Substitutions at a nanobody's interface with an anti-sigma factor antagonist

A leucine on one of the target's helices lay at the heart of this binding site, surrounded by nanobody side chains. The target was the anti-sigma factor antagonist of a Leptospiraceae bacterium. All structures and binding outcomes here were computed, and none was measured in an assay.

Target sequence: MSSDFNEEAEILSVVIQSGELLAIRLNEDLKMENAPEFFEGFQQALEDTHSTVVVDFSRIRFVDSSGVGILLKCAHSIRNRGGRFRILGLSRALLSVFKLAGLLKIFEVMENEQAQKEYPALFE

Starting nanobody: QVQLVEYGGGSVQAGGYLRLSCVASGSLSGINVIGWYRQAPGKERELVASILGEVITYYADSVKGRFTISRDNAKNTVYLQMNSLKPEDTAVYYCAAIYYRDIDAIYWGQGTQVTVSS

A model of the two together, with the target as the first chain:
Amino acid sequence: MSSDFNEEAEILSVVIQSGELLAIRLNEDLKMENAPEFFEGFQQALEDTHSTVVVDFSRIRFVDSSGVGILLKCAHSIRNRGGRFRILGLSRALLSVFKLAGLLKIFEVMENEQAQKEYPALFE
Amino acid sequence: QVQLVEYGGGSVQAGGYLRLSCVASGSLSGINVIGWYRQAPGKERELVASILGEVITYYADSVKGRFTISRDNAKNTVYLQMNSLKPEDTAVYYCAAIYYRDIDAIYWGQGTQVTVSS
Repeated sequence: MSSDFNEEAEILSVVIQSGELLAIRLNEDLKMENAPEFFEGFQQALEDTHSTVVVDFSRIRFVDSSGVGILLKCAHSIRNRGGRFRILGLSRALLSVFKLAGLLKIFEVMENEQAQKEYPALFE
Repeated sequence: QVQLVEYGGGSVQAGGYLRLSCVASGSLSGINVIGWYRQAPGKERELVASILGEVITYYADSVKGRFTISRDNAKNTVYLQMNSLKPEDTAVYYCAAIYYRDIDAIYWGQGTQVTVSS
């Protein structure tokens, strides 16, 4: 069996990386300790042809202020090139945090039914 | 039991200022996000300002540049400094918070009246 010792940072998985779409999935809660790692992985996955970025939150339940800061940085980077940054899979609890934090006015947050219809590969 | 209590409401003339305080019965370090809603008569409650953790702030467009939210962890208090007040700022202001340990619940204060006369 190949070694799990690899120390590979698995903060995100790339689910779709083709055409105009980059779809990534968070595998760990996004916090100060791993936000730089997430940003680096995001930059490595991003290609000039990507005009829509989708970030799947379905595996995580927590994001601290550093994590939100990195997400804002990613979103601004995509929007500055005329692209679209979308979030899906928020738990009910995390959605409430986003609402009170005013983040729904900043991020495009998809409802689960719409996300499942538009990006079925993220739900398989 | 978590309690949030607002202070600092009152009546002021347009162009004036007020500072609202929201005092939490527990430590602010347990709060994920805290902020201020307001509700004018006949209108829906609207988010005015909030702070996520200690650094990420939100302001409604109608109050940007006039209102400032801040926290004082030593006093378990969140402030809303309200400058250049307008009659349309007249509302009941509510403090609301979500705690890390009970992320499924929103805790609300009782509200404090702000009245701005022209």

Residues are numbered sequentially along each chain, not by an antibody scheme. The leucine, target L100, initially touched binder V33, Y37, L47 and I98, while its backbone formed a hydrogen bond with binder S50. The nanobody's CDR2 loop also reached target S65, V68 and K105, and CDR3 reached target F62 and A93. Each variant was compared with the incumbent, the best design so far, and its substitutions were kept only if it won.

1. Following Y100->R/I103->M, the target was predicted to be bound better than by the starting design. In CDR3, R100 retained the tyrosine's contact with target F62, while M103 traded target A93 for F62 and V97. Covering these hydrophobic side chains may have helped, although neither substitution was tested alone. Both were carried forward.

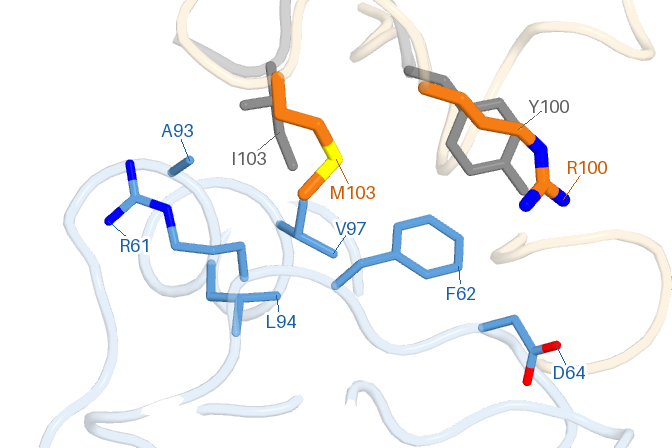
Y100->R/I103->M near target F62, A93 and V97, with old side chains gray, new ones orange and target residues blue. Dashes in these pictures mark polar contacts in a single prediction; the discussion ignores those that don't recur across predictions.

2. Calculations indicated that V33->I/I98->R strongly disfavored complex formation. Binder V33 in CDR1 and I98 in CDR3 had both rested against target V97 and L100, and the variant could not be placed reliably. A charged arginine probably suited this nonpolar patch poorly, and the larger isoleucine may have crowded it.

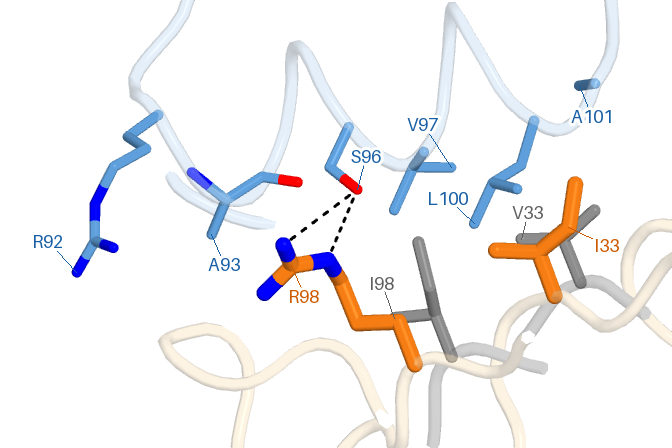
V33->I/I98->R beside target S96, V97 and L100.

3. Once S50->N/L52->F was in the sequence, predicted affinity was far lower. In CDR2, N50 touched target A101 but lacked serine's hydrogen bond to L100. F52 added target D64 and V97 to the leucine's contacts, yet binder L47, Y58 and M103 lost contacts elsewhere. The extra bulk may have shifted the nanobody's seating.

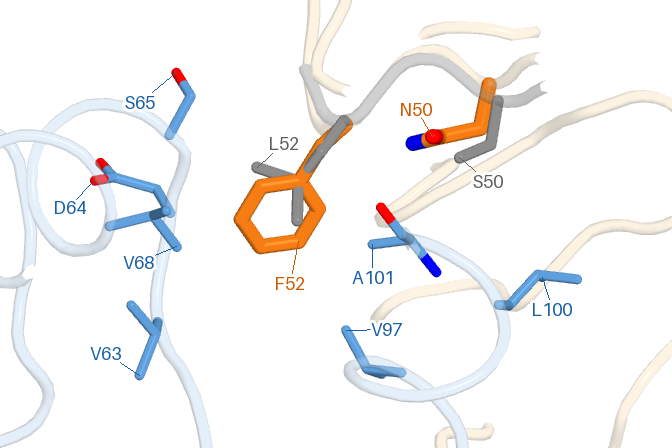
S50->N/L52->F with target V68, L100 and A101.

4. The I56->F/R100->G variant was modelled as a weaker binder than the incumbent. In CDR2, F56 kept target V68 but exchanged S65 for L72 and L103, while binder G100 only grazed target F62. Removing the arginine side chain may have cost more than the new ring supplied.

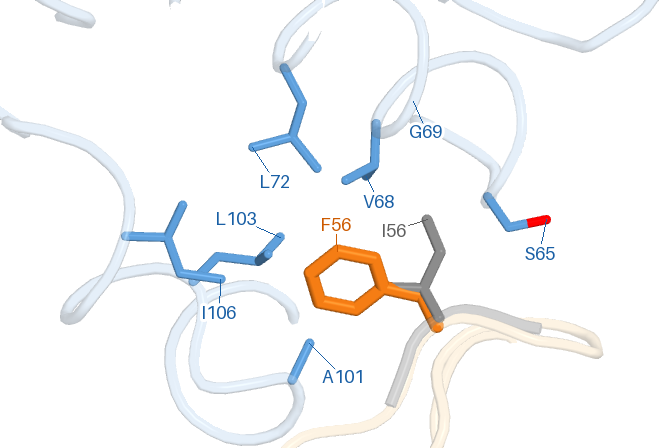
I56->F among target S65, V68, L72 and L103.

5. Predicted engagement of the target by the V55->Q/A97->M variant waned. Before and after, binder position 55 only brushed target S65, and position 97 only brushed target L100. Binder M103 gained target L94, but S50 stopped nestling against target L100 and Y58 left target A101, suggesting an indirect effect.

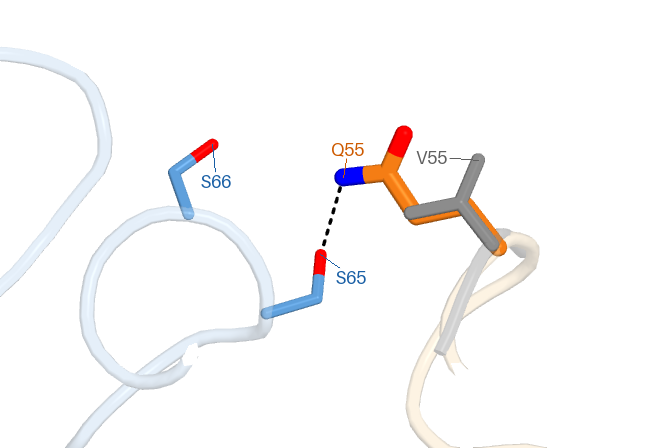
V55->Q next to target S65 and S66.

6. With L52->I/A96->V, the target was expected to be bound far worse than by the incumbent. Binder I52 swapped target V68 for L103, and V96 made no lasting contact. Despite gains elsewhere, CDR1 residues N32 and V33 lost target V97, and V33 also lost L100. Both new side chains branch close to the backbone, which may have disturbed the loops.

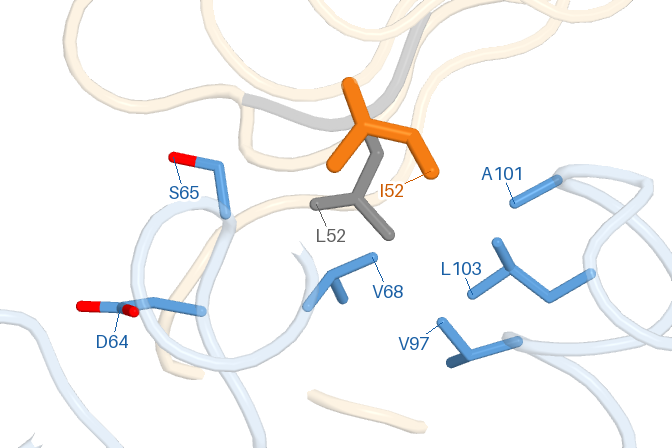
L52->I amid target S65, V68, A101 and L103.

7. Modelling indicated that V33->F/S50->L heavily disfavored the complex. No trustworthy binding arrangement emerged. Binder V33 and S50 had both lain against target L100, so the larger replacements plausibly lacked room. Leucine also has no hydroxyl with which to reproduce serine's hydrogen bond.

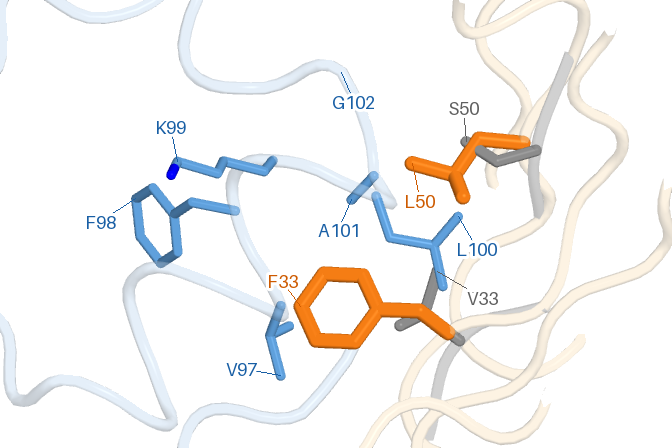
V33->F/S50->L laid onto the incumbent's pose, near target V97, L100 and A101.

8. With G53->V/I56->D in place, computed affinity was much lower. Binder I56 had covered target S65 and V68, whereas D56 found no steady partner. V53 stayed at the fringe of target S65, which binder L52 lost. A carboxylate is a poor match for valine, and replacing glycine may also have strained CDR2.

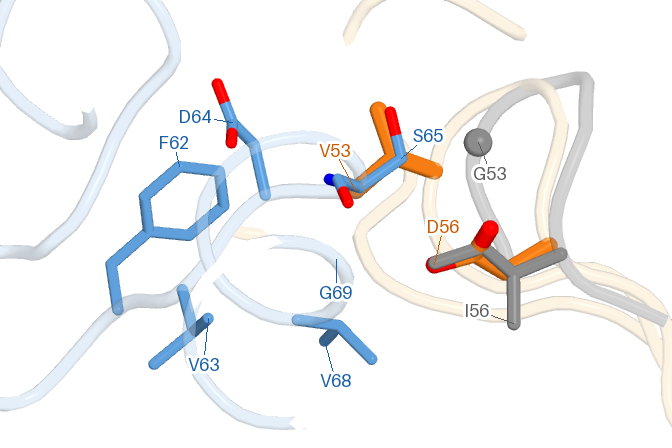
G53->V/I56->D alongside target D64, S65 and V68.

9. The N32->L/D104->G variant was a stronger predicted binder than the incumbent and replaced it. In CDR1, L32 met target V97 as asparagine had, but with a nonpolar side chain that probably suited it better. Binder position 104 remained marginal to target A93, while neighboring M103 gained target L94, perhaps because glycine let CDR3 adjust.

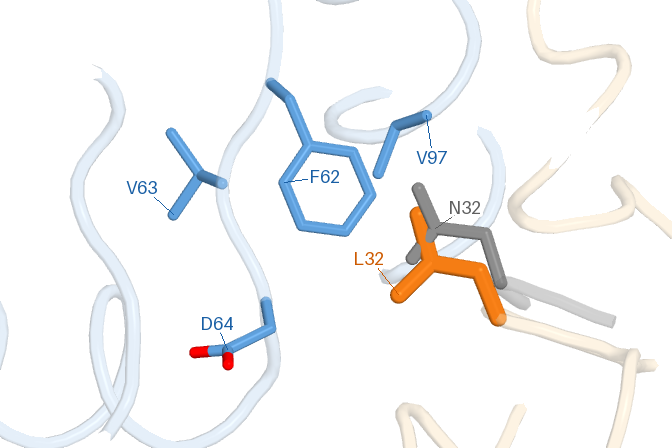
N32->L facing target F62, D64 and V97.

10. Modelled engagement by the Y58->Q/M103->K variant weakened. Binder Q58 traded target A101, G102 and K105 for L103 and I106. Where binder M103 had covered target F62, A93, L94 and V97, lysine merely skimmed A93. New backbone hydrogen bonds from binder Y37 and S50 apparently could not offset the lost packing and the loss of S50's original bond.

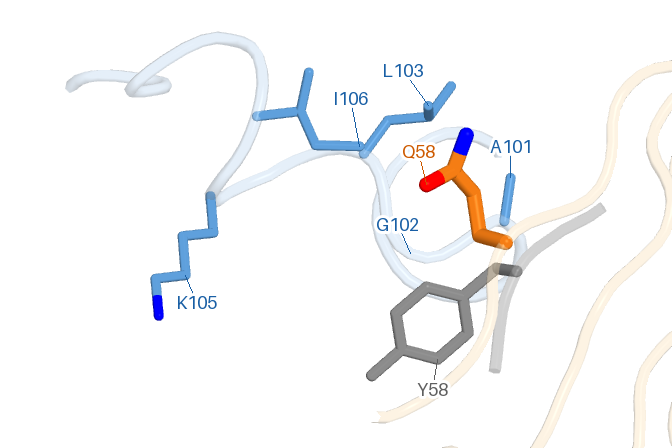
Y58->Q near target G102, L103, K105 and I106.

11. After S50->A/Y58->W, the target was predicted to be bound less well than by the incumbent. Binder A50 touched target A101 but could not make serine's hydrogen bond to L100. W58 bonded to the backbone of target G102 while giving up A101 and K105. Either loss could explain the decline.

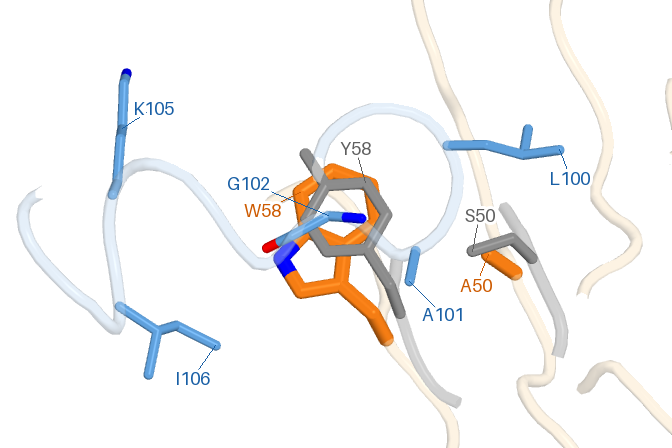
S50->A/Y58->W beside target L100, G102 and K105.

12. Calculations suggested that L52->W/Y58->R disfavored association. Binder W52 added target V97, F98 and L103, while R58 left the tyrosine's partners for target L103. Binder L47 lost target L100, and S50 moved its hydrogen bond to target A101. As with phenylalanine, a large ring at position 52 may have gained local contact by displacing its neighbors.

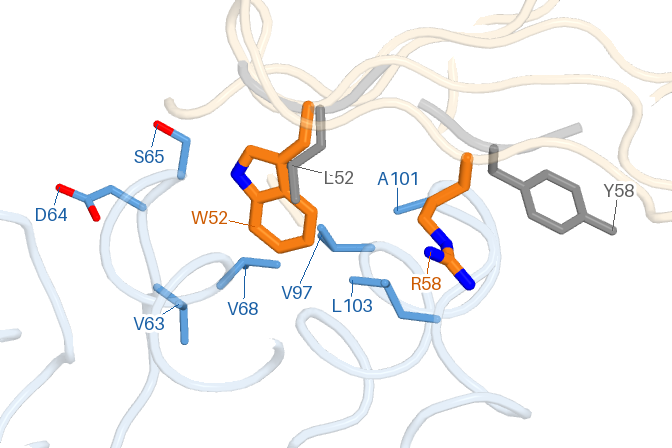
L52->W/Y58->R with target V68, V97, A101 and L103.

13. Once G35->D/Y58->T was introduced, expected affinity fell sharply. The model gave no dependable pose. In CDR1, G35 had lain just within reach of target L100, so aspartate may have forced a charge into a cramped, nonpolar space. Threonine also lacked the tyrosine's reach toward target G102 and K105.

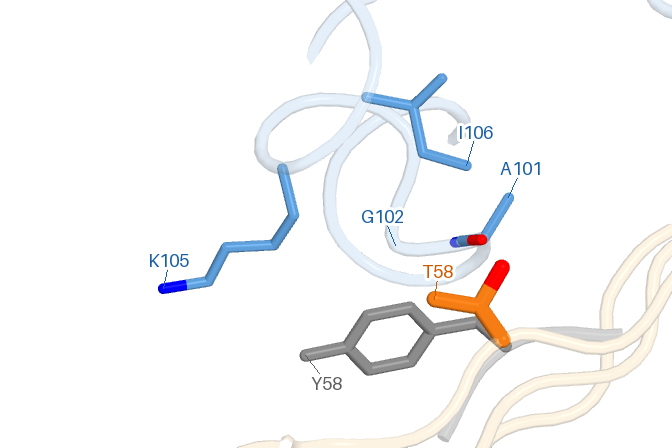
Y58->T superimposed on the incumbent's pose, by target A101, G102 and K105.

14. The I56->N/A97->F variant was computed to be a far weaker binder than the incumbent. Binder N56 formed a hydrogen bond to the backbone of target S65 but surrendered isoleucine's packing against S65, V68 and L72. Binder F97, like alanine, hardly met target L100. The polar bond was probably a poor trade for hydrophobic contact.

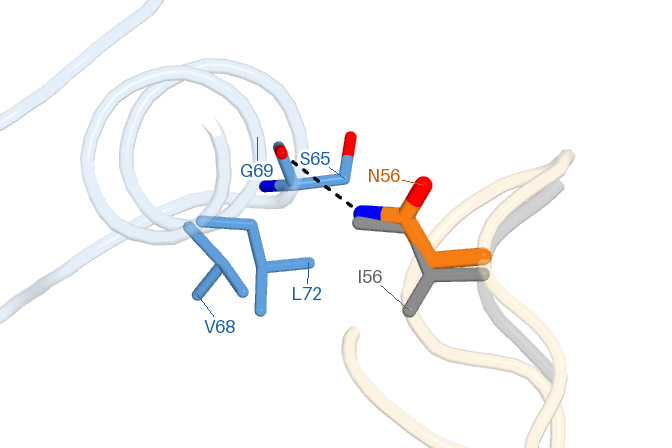
I56->N against target S65, V68 and L72.

15. Predicted engagement by the A96->M/G104->V variant dropped steeply. In CDR3, V104 lost glycine's faint contact with target A93. Binder M96 and I106 now pressed on target L100, but V33 and L47 lost it, and S50's hydrogen bond moved to target A101. Methionine may have pushed the leucine away from its established partners.

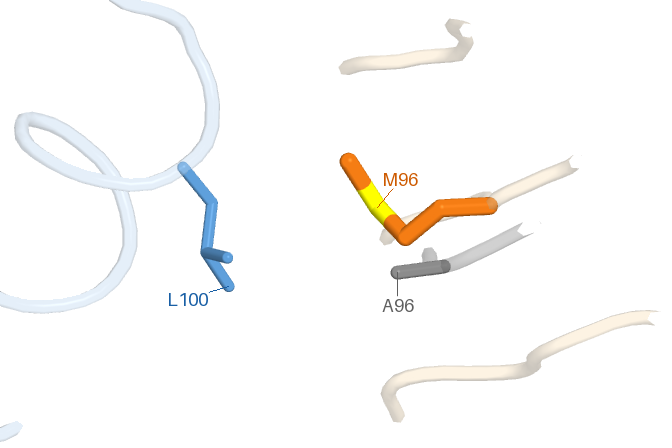
A96->M next to target L100.

16. Following G30->D/M103->I, the target was predicted to be bound better than by the incumbent, and both substitutions were kept. Binder position 30 had no stable target contact either way, and the restored I103 touched target F62, A93, L94 and V97, just as methionine had. Binder L32 gained target D64, but the contacts did not clearly explain the improvement.

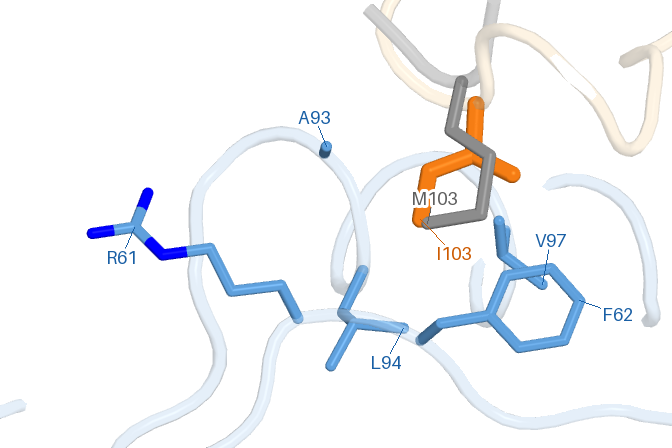
M103->I among target F62, A93, L94 and V97.

17. Calculations indicated that S50->M/G53->S greatly disfavored complex formation. The variant had no convincing placement on the target. Methionine removed the hydroxyl that had bonded to target L100 and probably crowded that spot, although serine in place of binder G53, near target S65, could also have contributed.

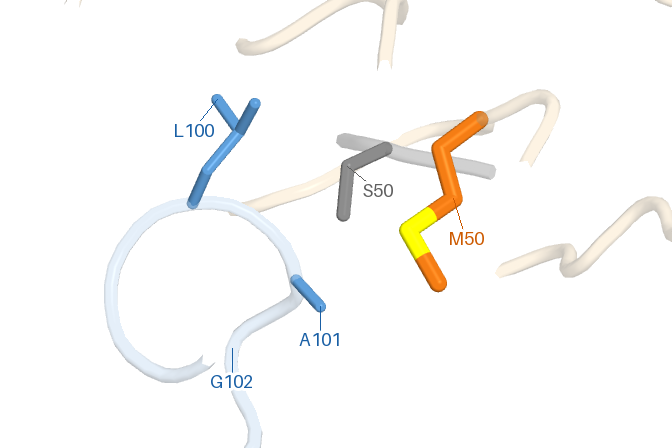
S50->M beside target L100, A101 and G102.

The best design was variant 16, predicted to bind far better than the start and modelled with a confident interface. Its net substitutions were G30->D/N32->L/Y100->R/D104->G.

Final nanobody: QVQLVEYGGGSVQAGGYLRLSCVASGSLSDILVIGWYRQAPGKERELVASILGEVITYYADSVKGRFTISRDNAKNTVYLQMNSLKPEDTAVYYCAAIYRRDIGAIYWGQGTQVTVSS

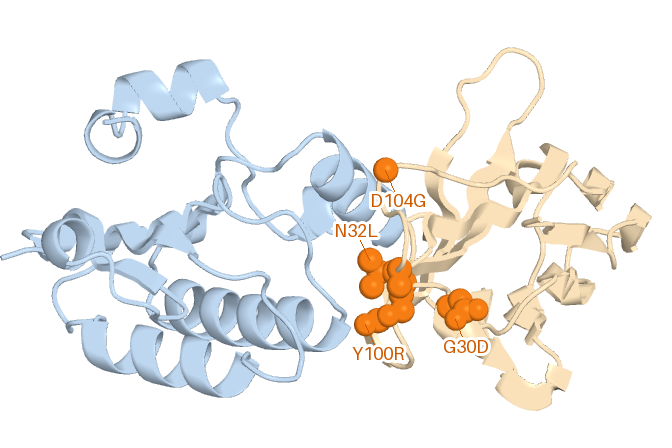
The whole final complex, with the target pale blue, the binder pale orange and side chains that differ from the start as orange spheres.

The predictions favored a hydrophobic collar of binder V33, Y37, L47 and I98 around target L100, with a small serine at position 50 bonded to that leucine's backbone. In CDR2, they favored aliphatic L52 and I56 over target S65 and V68, and tyrosine at 58 against target G102 and K105. The patch around target F62 and V97 suited leucine at binder position 32 and isoleucine or methionine at 103.

Because substitutions came in pairs, these individual preferences remain inferences. The predictions argued against replacing binder S50 or Y58, enlarging binder positions 33, 35, 53, 96 or 97, putting rings at 52 or 56, and placing charges against the target's nonpolar patches. They favored added hydrophobic contact that left the grip on target L100 intact.